Side-chain swaps in a minibinder against a PbsX-like transcriptional regulator

The target is a PbsX-like transcriptional regulator from Alcanivoracaceae.

Target sequence: MKNPKQLIGQRISLLRRARHLTQNDLAEGVGVDSRHISRLETGKYFPSLDTLVTMSKVLGVELQEFFLFPSVETESEMREALVAIAEEAPEPVLREILSFARNQLAQRRGAD

Starting binder: SNEGLTEEEKEEKFLRDFQRAMLKLVRFISKMIKNYGVTLEEIKELWKEVFGGMDQDEFVKLYQEDLELAEEKIEEFKKLVEELAKKKKEENQ

Structure prediction before any mutation:
């Protein structure tokens, strides 16, 4: 069973990789040793607020992004999150989301 | 509140409750910084006033072991931040 440190660490890793950054790249942006980023991502430590704020600036995300643990969200929470994304996403991002979602739904129905 | 739950169910409930509480807390902090001019240093000082020298790992442990006390302290922290935000708004008027 995963714990809060492991979940937030996995979230940090996901957000970093989405930006195509190495652990060293993120560490440089945050101003810490790359081993510290590695330890955060593997769940050895829970990040401080200061570290989270700095990482959010480097990654270009809001603080809440670090707490969106997919494995613990209920269906209702996932639906609410999708509505919020639709309301906030710029058009190019929205196009990518719709393309992916339509393809996934078509595959599940066995469409064509 | 955990009565009748398996150990796995208790752990899942804790993680959902923890996620929900942290999302509310960081949204509140972000709002105070973004909309009311509260600084990160002020947030950290008020946190220390309410939780003492408790580090982040100790806070998570408190939340696991005594949810009611953890929530009471979070509300105390929020009230102090709101009082500071109100004072800053009055200074800008």

However plausible they look, the structures and binding effects described here are computed, not measured.

What the binder swap S30Y does to predicted binding, relative to the start, is reduce it sharply. Binder S30, on helix 1, only grazes target L63, and with tyrosine there the complex can't be placed reliably. The ring may be too bulky for that spot.

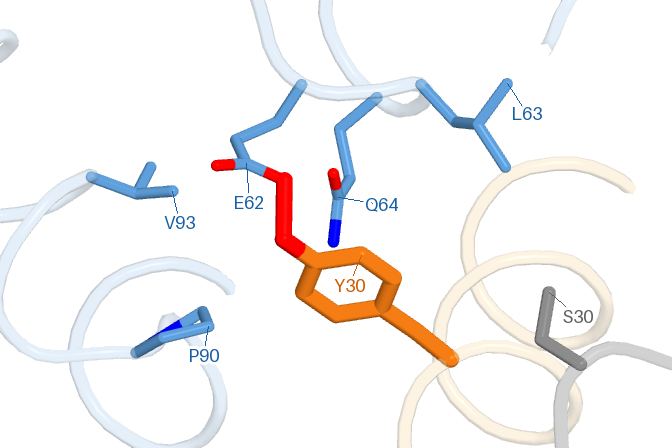
S30Y near target E62, L63 and Q64, with the old side chain gray, the new one orange and target residues blue. In every panel, a dashed line is a polar contact in that particular model; a bond that most other predictions lack is treated as absent in the text.

Back on the starting design, E8Q, F18A and Q56R together are predicted to weaken binding greatly. Binder E8 has no stable contact, but F18 rests on target P4 and F46, and binder Q56, on helix 3, lies along the target's F46 to S48 loop. No dependable pose emerges. Removing a ring and adding a charge beside one loop could both hurt.

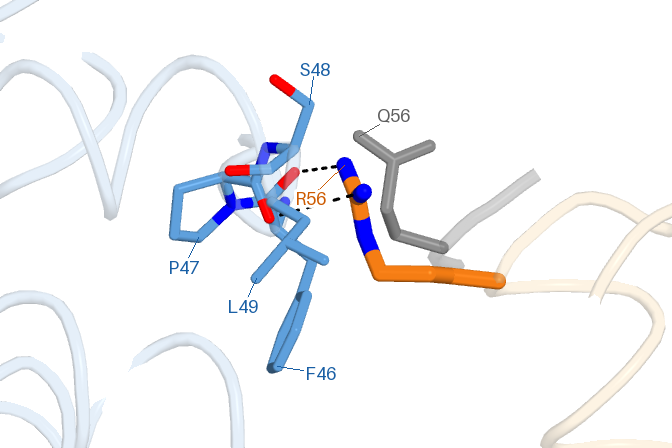
Q56R beside target F46, P47 and S48.

Per the model, E8Y with Q19I and S30L probably impairs recognition severely, so the start remains the running best. Binder Q19 hydrogen-bonds to the backbone of target F67, which an isoleucine side chain cannot do, and position 30 again gains bulk. The pose is too uncertain to tell these explanations apart.

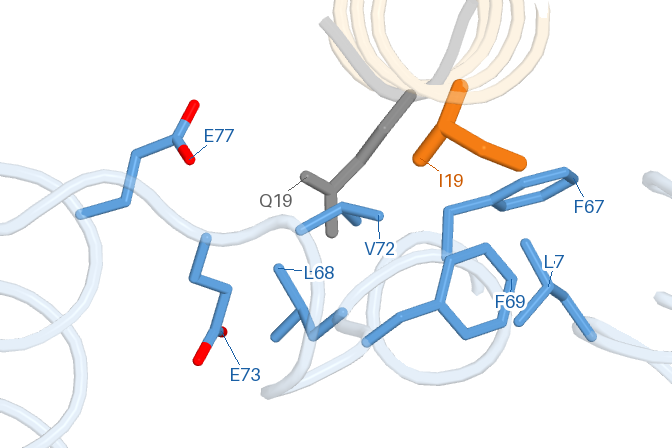
Q19I among target F67, F69 and V72.

What L23R does to predicted binding is improve it greatly, making this variant the running best. The leucine, on helix 1, sits against target Q64, F67 and L68. Arginine still covers the first two and adds a hydrogen bond to the target Q64 backbone, so the site seems to suit a long chain with a polar tip. Elsewhere, binder D57 trades its bond to the target F46 backbone for a salt bridge with target K5, and binder Q19 loses its bond to target F67.

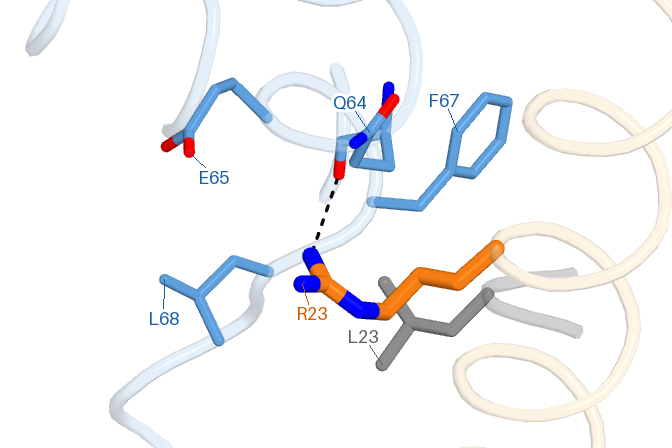
L23R against target Q64, F67 and L68.

On that background, F14L, R23T and V60L are predicted to weaken binding substantially. Binder position 14 lets go of target P4, while binder position 60 keeps that contact and shifts from target F46 to K5. The short threonine only skims target Q64 and F67 and loses the backbone bond. Any of the three could contribute.

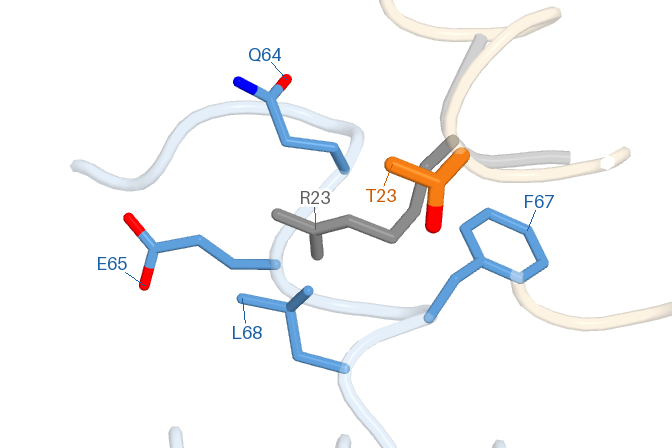
R23T facing target Q64 and F67.

Per the model, L15Y, Q19D and S30N probably impair recognition badly, and no trustworthy pose results. Binder L15 nestles among target K2, N3, P4, L7 and V72, where tyrosine may not fit. Aspartate at binder 19 would put a charge against target F67 and F69, while S30 has little contact to lose.

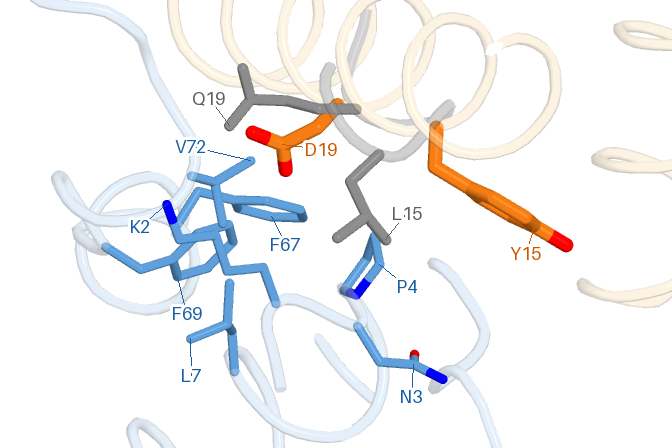
L15Y and Q19D with target P4, L7, F67, F69 and V72.

The effect of R23T plus D57Y on predicted binding is a large drop. Threonine touches target Q64 but gives up the backbone bond and the contact with target F67. Tyrosine at 57, on helix 3, leans on target F46 in place of the salt bridge to target K5. The new packing apparently can't pay for those losses.

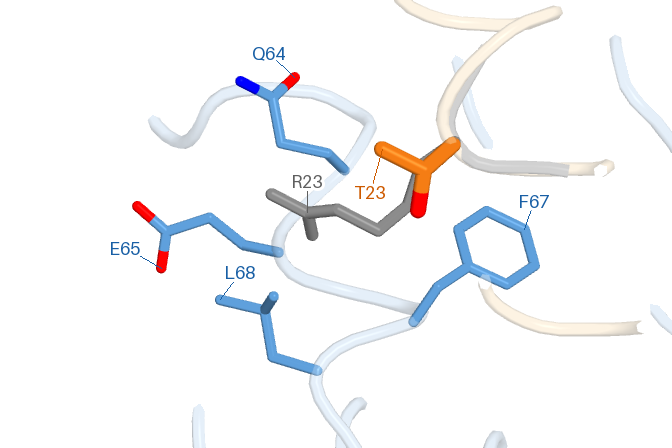
R23T alongside target Q64, F67 and L68.

V26G with Q56T is predicted to leave binding about unchanged, and the running best stays. Glycine gives up most of valine's packing against target L63, Q64 and F67. Threonine, however, keeps glutamine's contacts and hydrogen-bonds to the backbone of target F46 and P47. A loss and a gain may be cancelling.

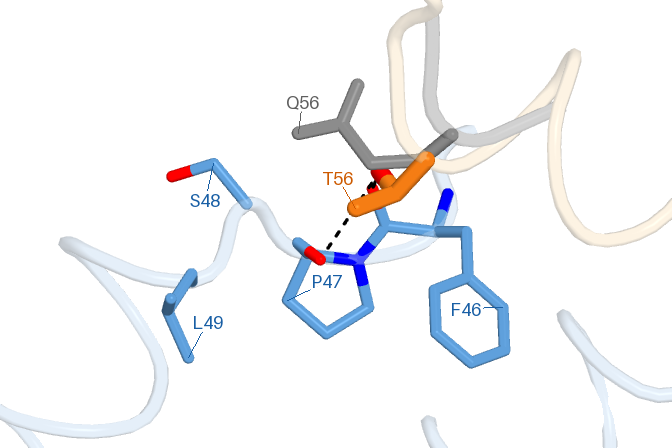
Q56T at target F46, P47 and S48.

Per the model, R27P, K44E and D57Q probably impair recognition. Proline at 27 still touches target Q64 but may strain helix 1. On helix 2, K44E replaces a salt bridge to target D50 with a like charge, and D57Q exchanges the bridge to target K5 for contact with target F46. Lost charge pairing is a reasonable suspect.

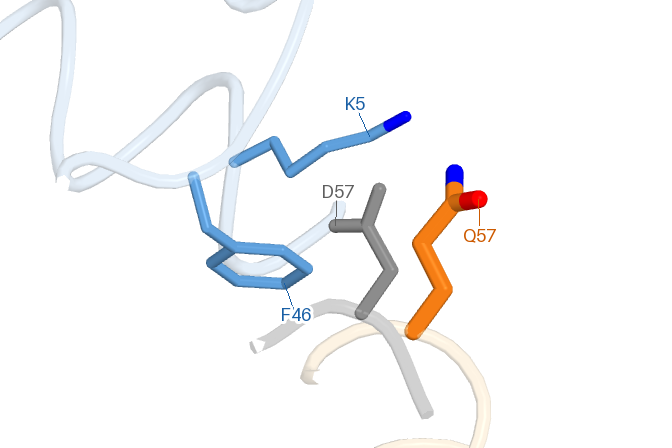
D57Q near target K5 and F46.

What L15Q plus D57Q does to predicted binding is reduce it. Of the leucine's partners, target K2, N3, P4, L7 and V72, glutamine retains only L7, suggesting that this patch prefers a hydrophobic side chain. Binder Q57 bonds to the target F46 backbone, but the salt bridge is gone again, so either swap could be responsible.

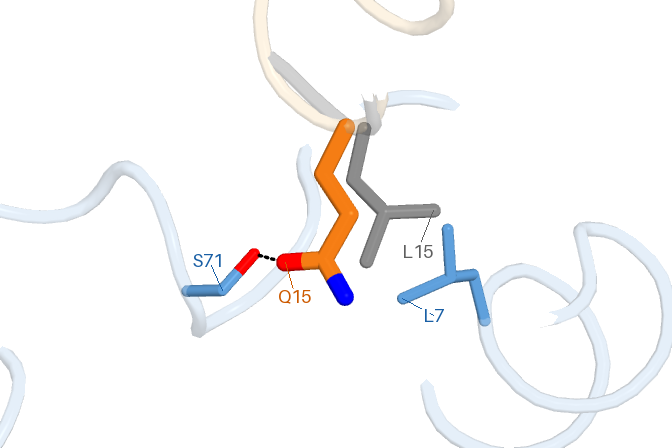
L15Q near target L7 and S71, with the old binder laid onto the new pose.

R23S alone is predicted to weaken binding. Serine scarcely reaches target Q64 and F67, where arginine both packs and makes a backbone hydrogen bond. With nothing else swapped, this is good evidence that polarity is not enough at binder 23 and that reach probably matters.

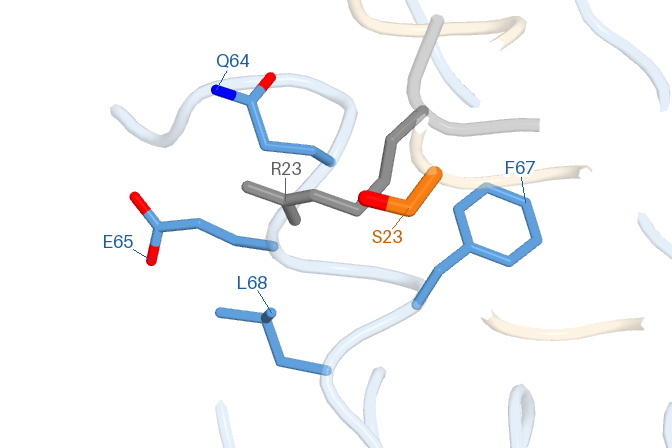
R23S opposite target Q64 and F67.

Per the model, R16K with I29V probably impairs recognition. Both are conservative swaps on helix 1 that shorten a side chain. Lysine keeps target V72 but loses T74, and valine no longer reaches target L49. Small packing losses may add up, despite a new hydrogen bond from binder Q19 to target E77.

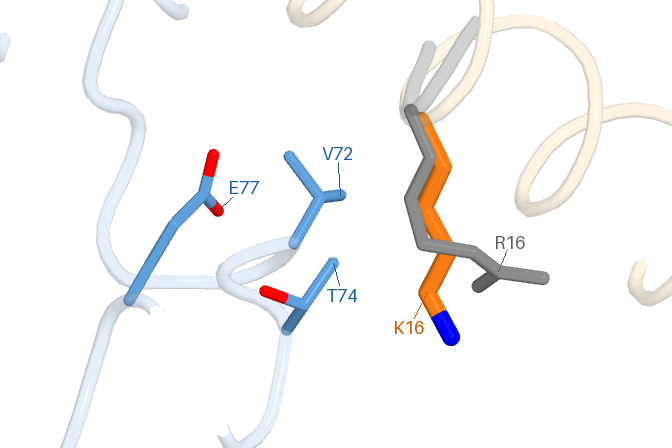
R16K with target V72, T74 and E77.

What R16P plus Q19S does to predicted binding is improve it, and both swaps join R23 in the running best. Serine stays against target F69 and moves the backbone hydrogen bond from that residue to target F67. Proline keeps only target V72. Binder R23 picks up target L68 but loses its bond to target Q64, so that bond looks dispensable. The contacts don't clearly explain the gain, especially as proline usually destabilizes a helix.

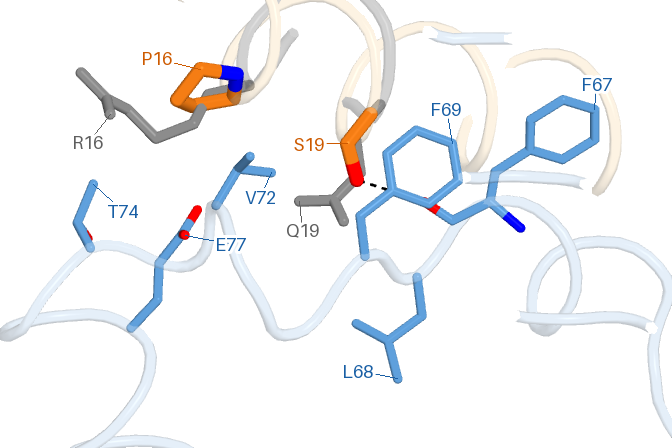
Q19S and R16P beside target F67, F69, V72 and T74.

D57L alone is predicted to weaken binding. Both aspartate and leucine touch target F46, but only aspartate can pair with target K5. No other contact changes, making this the cleanest sign that the salt bridge is worth keeping.

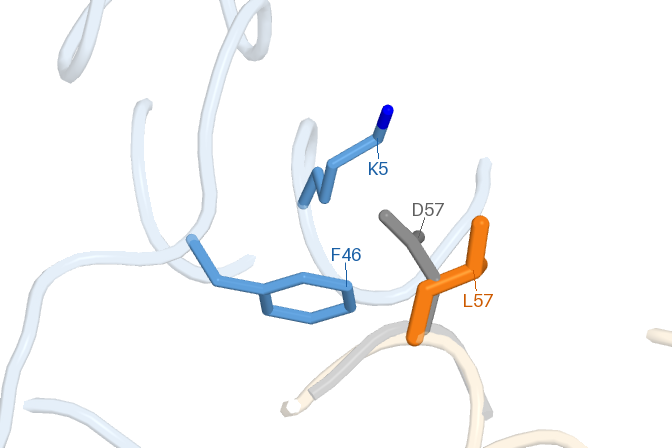
D57L next to target K5 and F46.

Per the model, P16Q, W47L and L67Q probably enhance recognition, and all three are carried forward. Glutamine at 16 hydrogen-bonds to the target V72 backbone, regains target T74 and should suit a helix better than proline. Binder L47, on helix 2, just brushes target L49, where tryptophan has no stable contact, and binder 67, on helix 4, stays off the interface. Position 16 is the tempting explanation, but it isn't isolated.

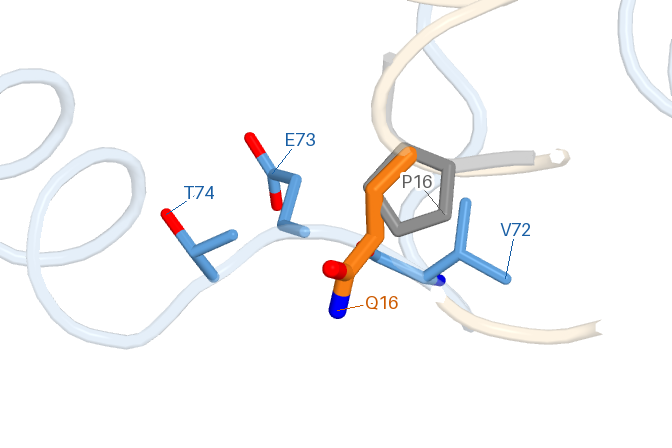
P16Q by target V72, E73 and T74.

The effect of K13E, R23L and Q56F on predicted binding is to reduce it. Binder 13 makes no lasting contact either way. Leucine at 23 preserves the packing against target Q64, F67 and L68, but not the salt bridge that arginine now makes with target E77. Phenylalanine at 56 meets target P4, K5 and F46 while losing the bond to the target P47 backbone. Hydrophobic contact seems a poor substitute for these polar links.

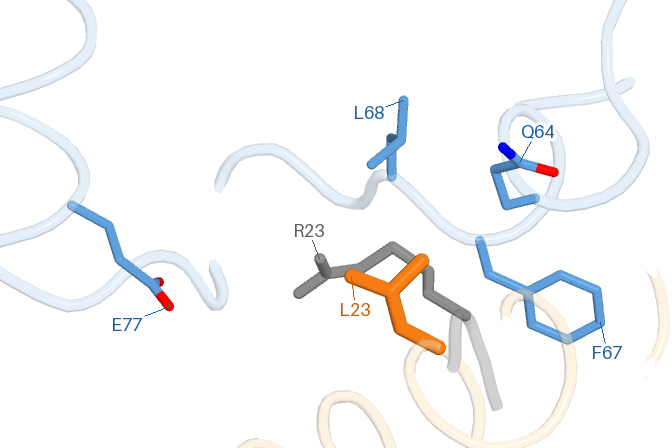
R23L with target Q64, F67, L68 and E77.

Q16S, F18Y and V60A are predicted to leave binding essentially unchanged and are not kept. Serine preserves the bond to the target V72 backbone, and tyrosine covers target P4 and F69 as phenylalanine does, which may explain the tolerance. Alanine makes only glancing contact with target F46, where valine packs.

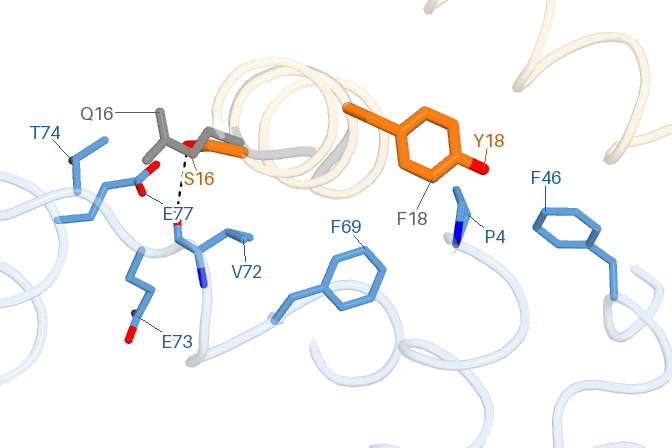
Q16S and F18Y near target P4, F69, V72 and T74.

Per the model, S19N with L47I probably impairs recognition. Either residue at binder 47 hardly reaches target L49. Asparagine keeps the bond to target F67 and adds contact with target V72, but binder Q16 loses its bond to that valine and binder L15 leaves target L7. The larger side chain may be crowding its neighbors.

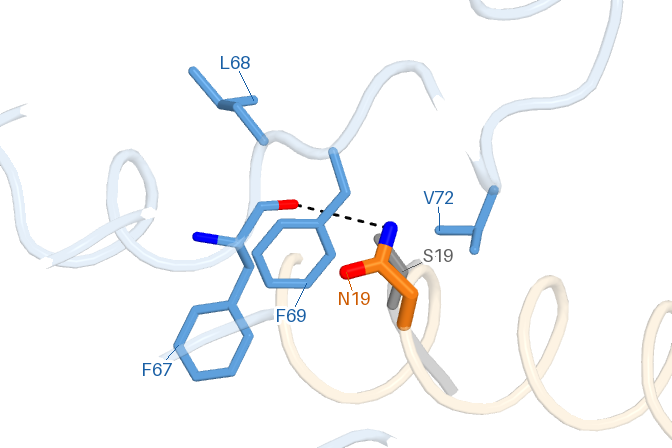
S19N among target F67, F69 and V72.

The best design overall carries R16Q, Q19S, L23R, W47L and L67Q relative to the start. It is predicted to bind far better, with a confidently modelled interface.

Final binder: SNEGLTEEEKEEKFLQDFSRAMRKLVRFISKMIKNYGVTLEEIKELLKEVFGGMDQDEFVKLYQEDQELAEEKIEEFKKLVEELAKKKKEENQ

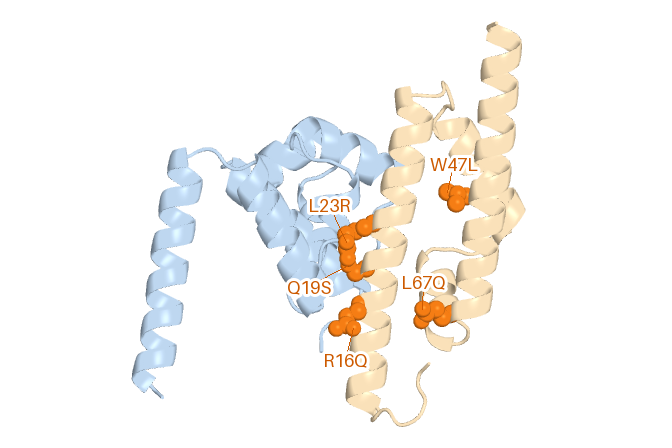
The whole final complex, with the target pale blue, the binder pale orange and side chains that differ from the start as orange spheres.

The predictions favor a binder whose helix 1 combines hydrophobic packing with hydrogen bonds to the target's loop backbone. The clearest preference is arginine at binder 23, long enough to lie across target Q64, F67 and L68 and charged to pair with target E77. With less certainty, since these swaps come in combinations, they favor leucine at 15 and aromatic rings at 14 and 18 around target P4, glutamine or serine at 16 for the target V72 backbone, and a small donor such as serine at 19 for the target F67 backbone.

On the other helices, they favor aspartate at binder 57 opposite target K5 and, more tentatively, lysine at 44 opposite target D50 and a neutral polar residue at 56 beside target F46 and P47. They argue against shortening binder 23 or removing the charge at 23 or 57. Bulk at binder 30 is also best avoided, as tyrosine there is enough on its own to make predicted binding far worse.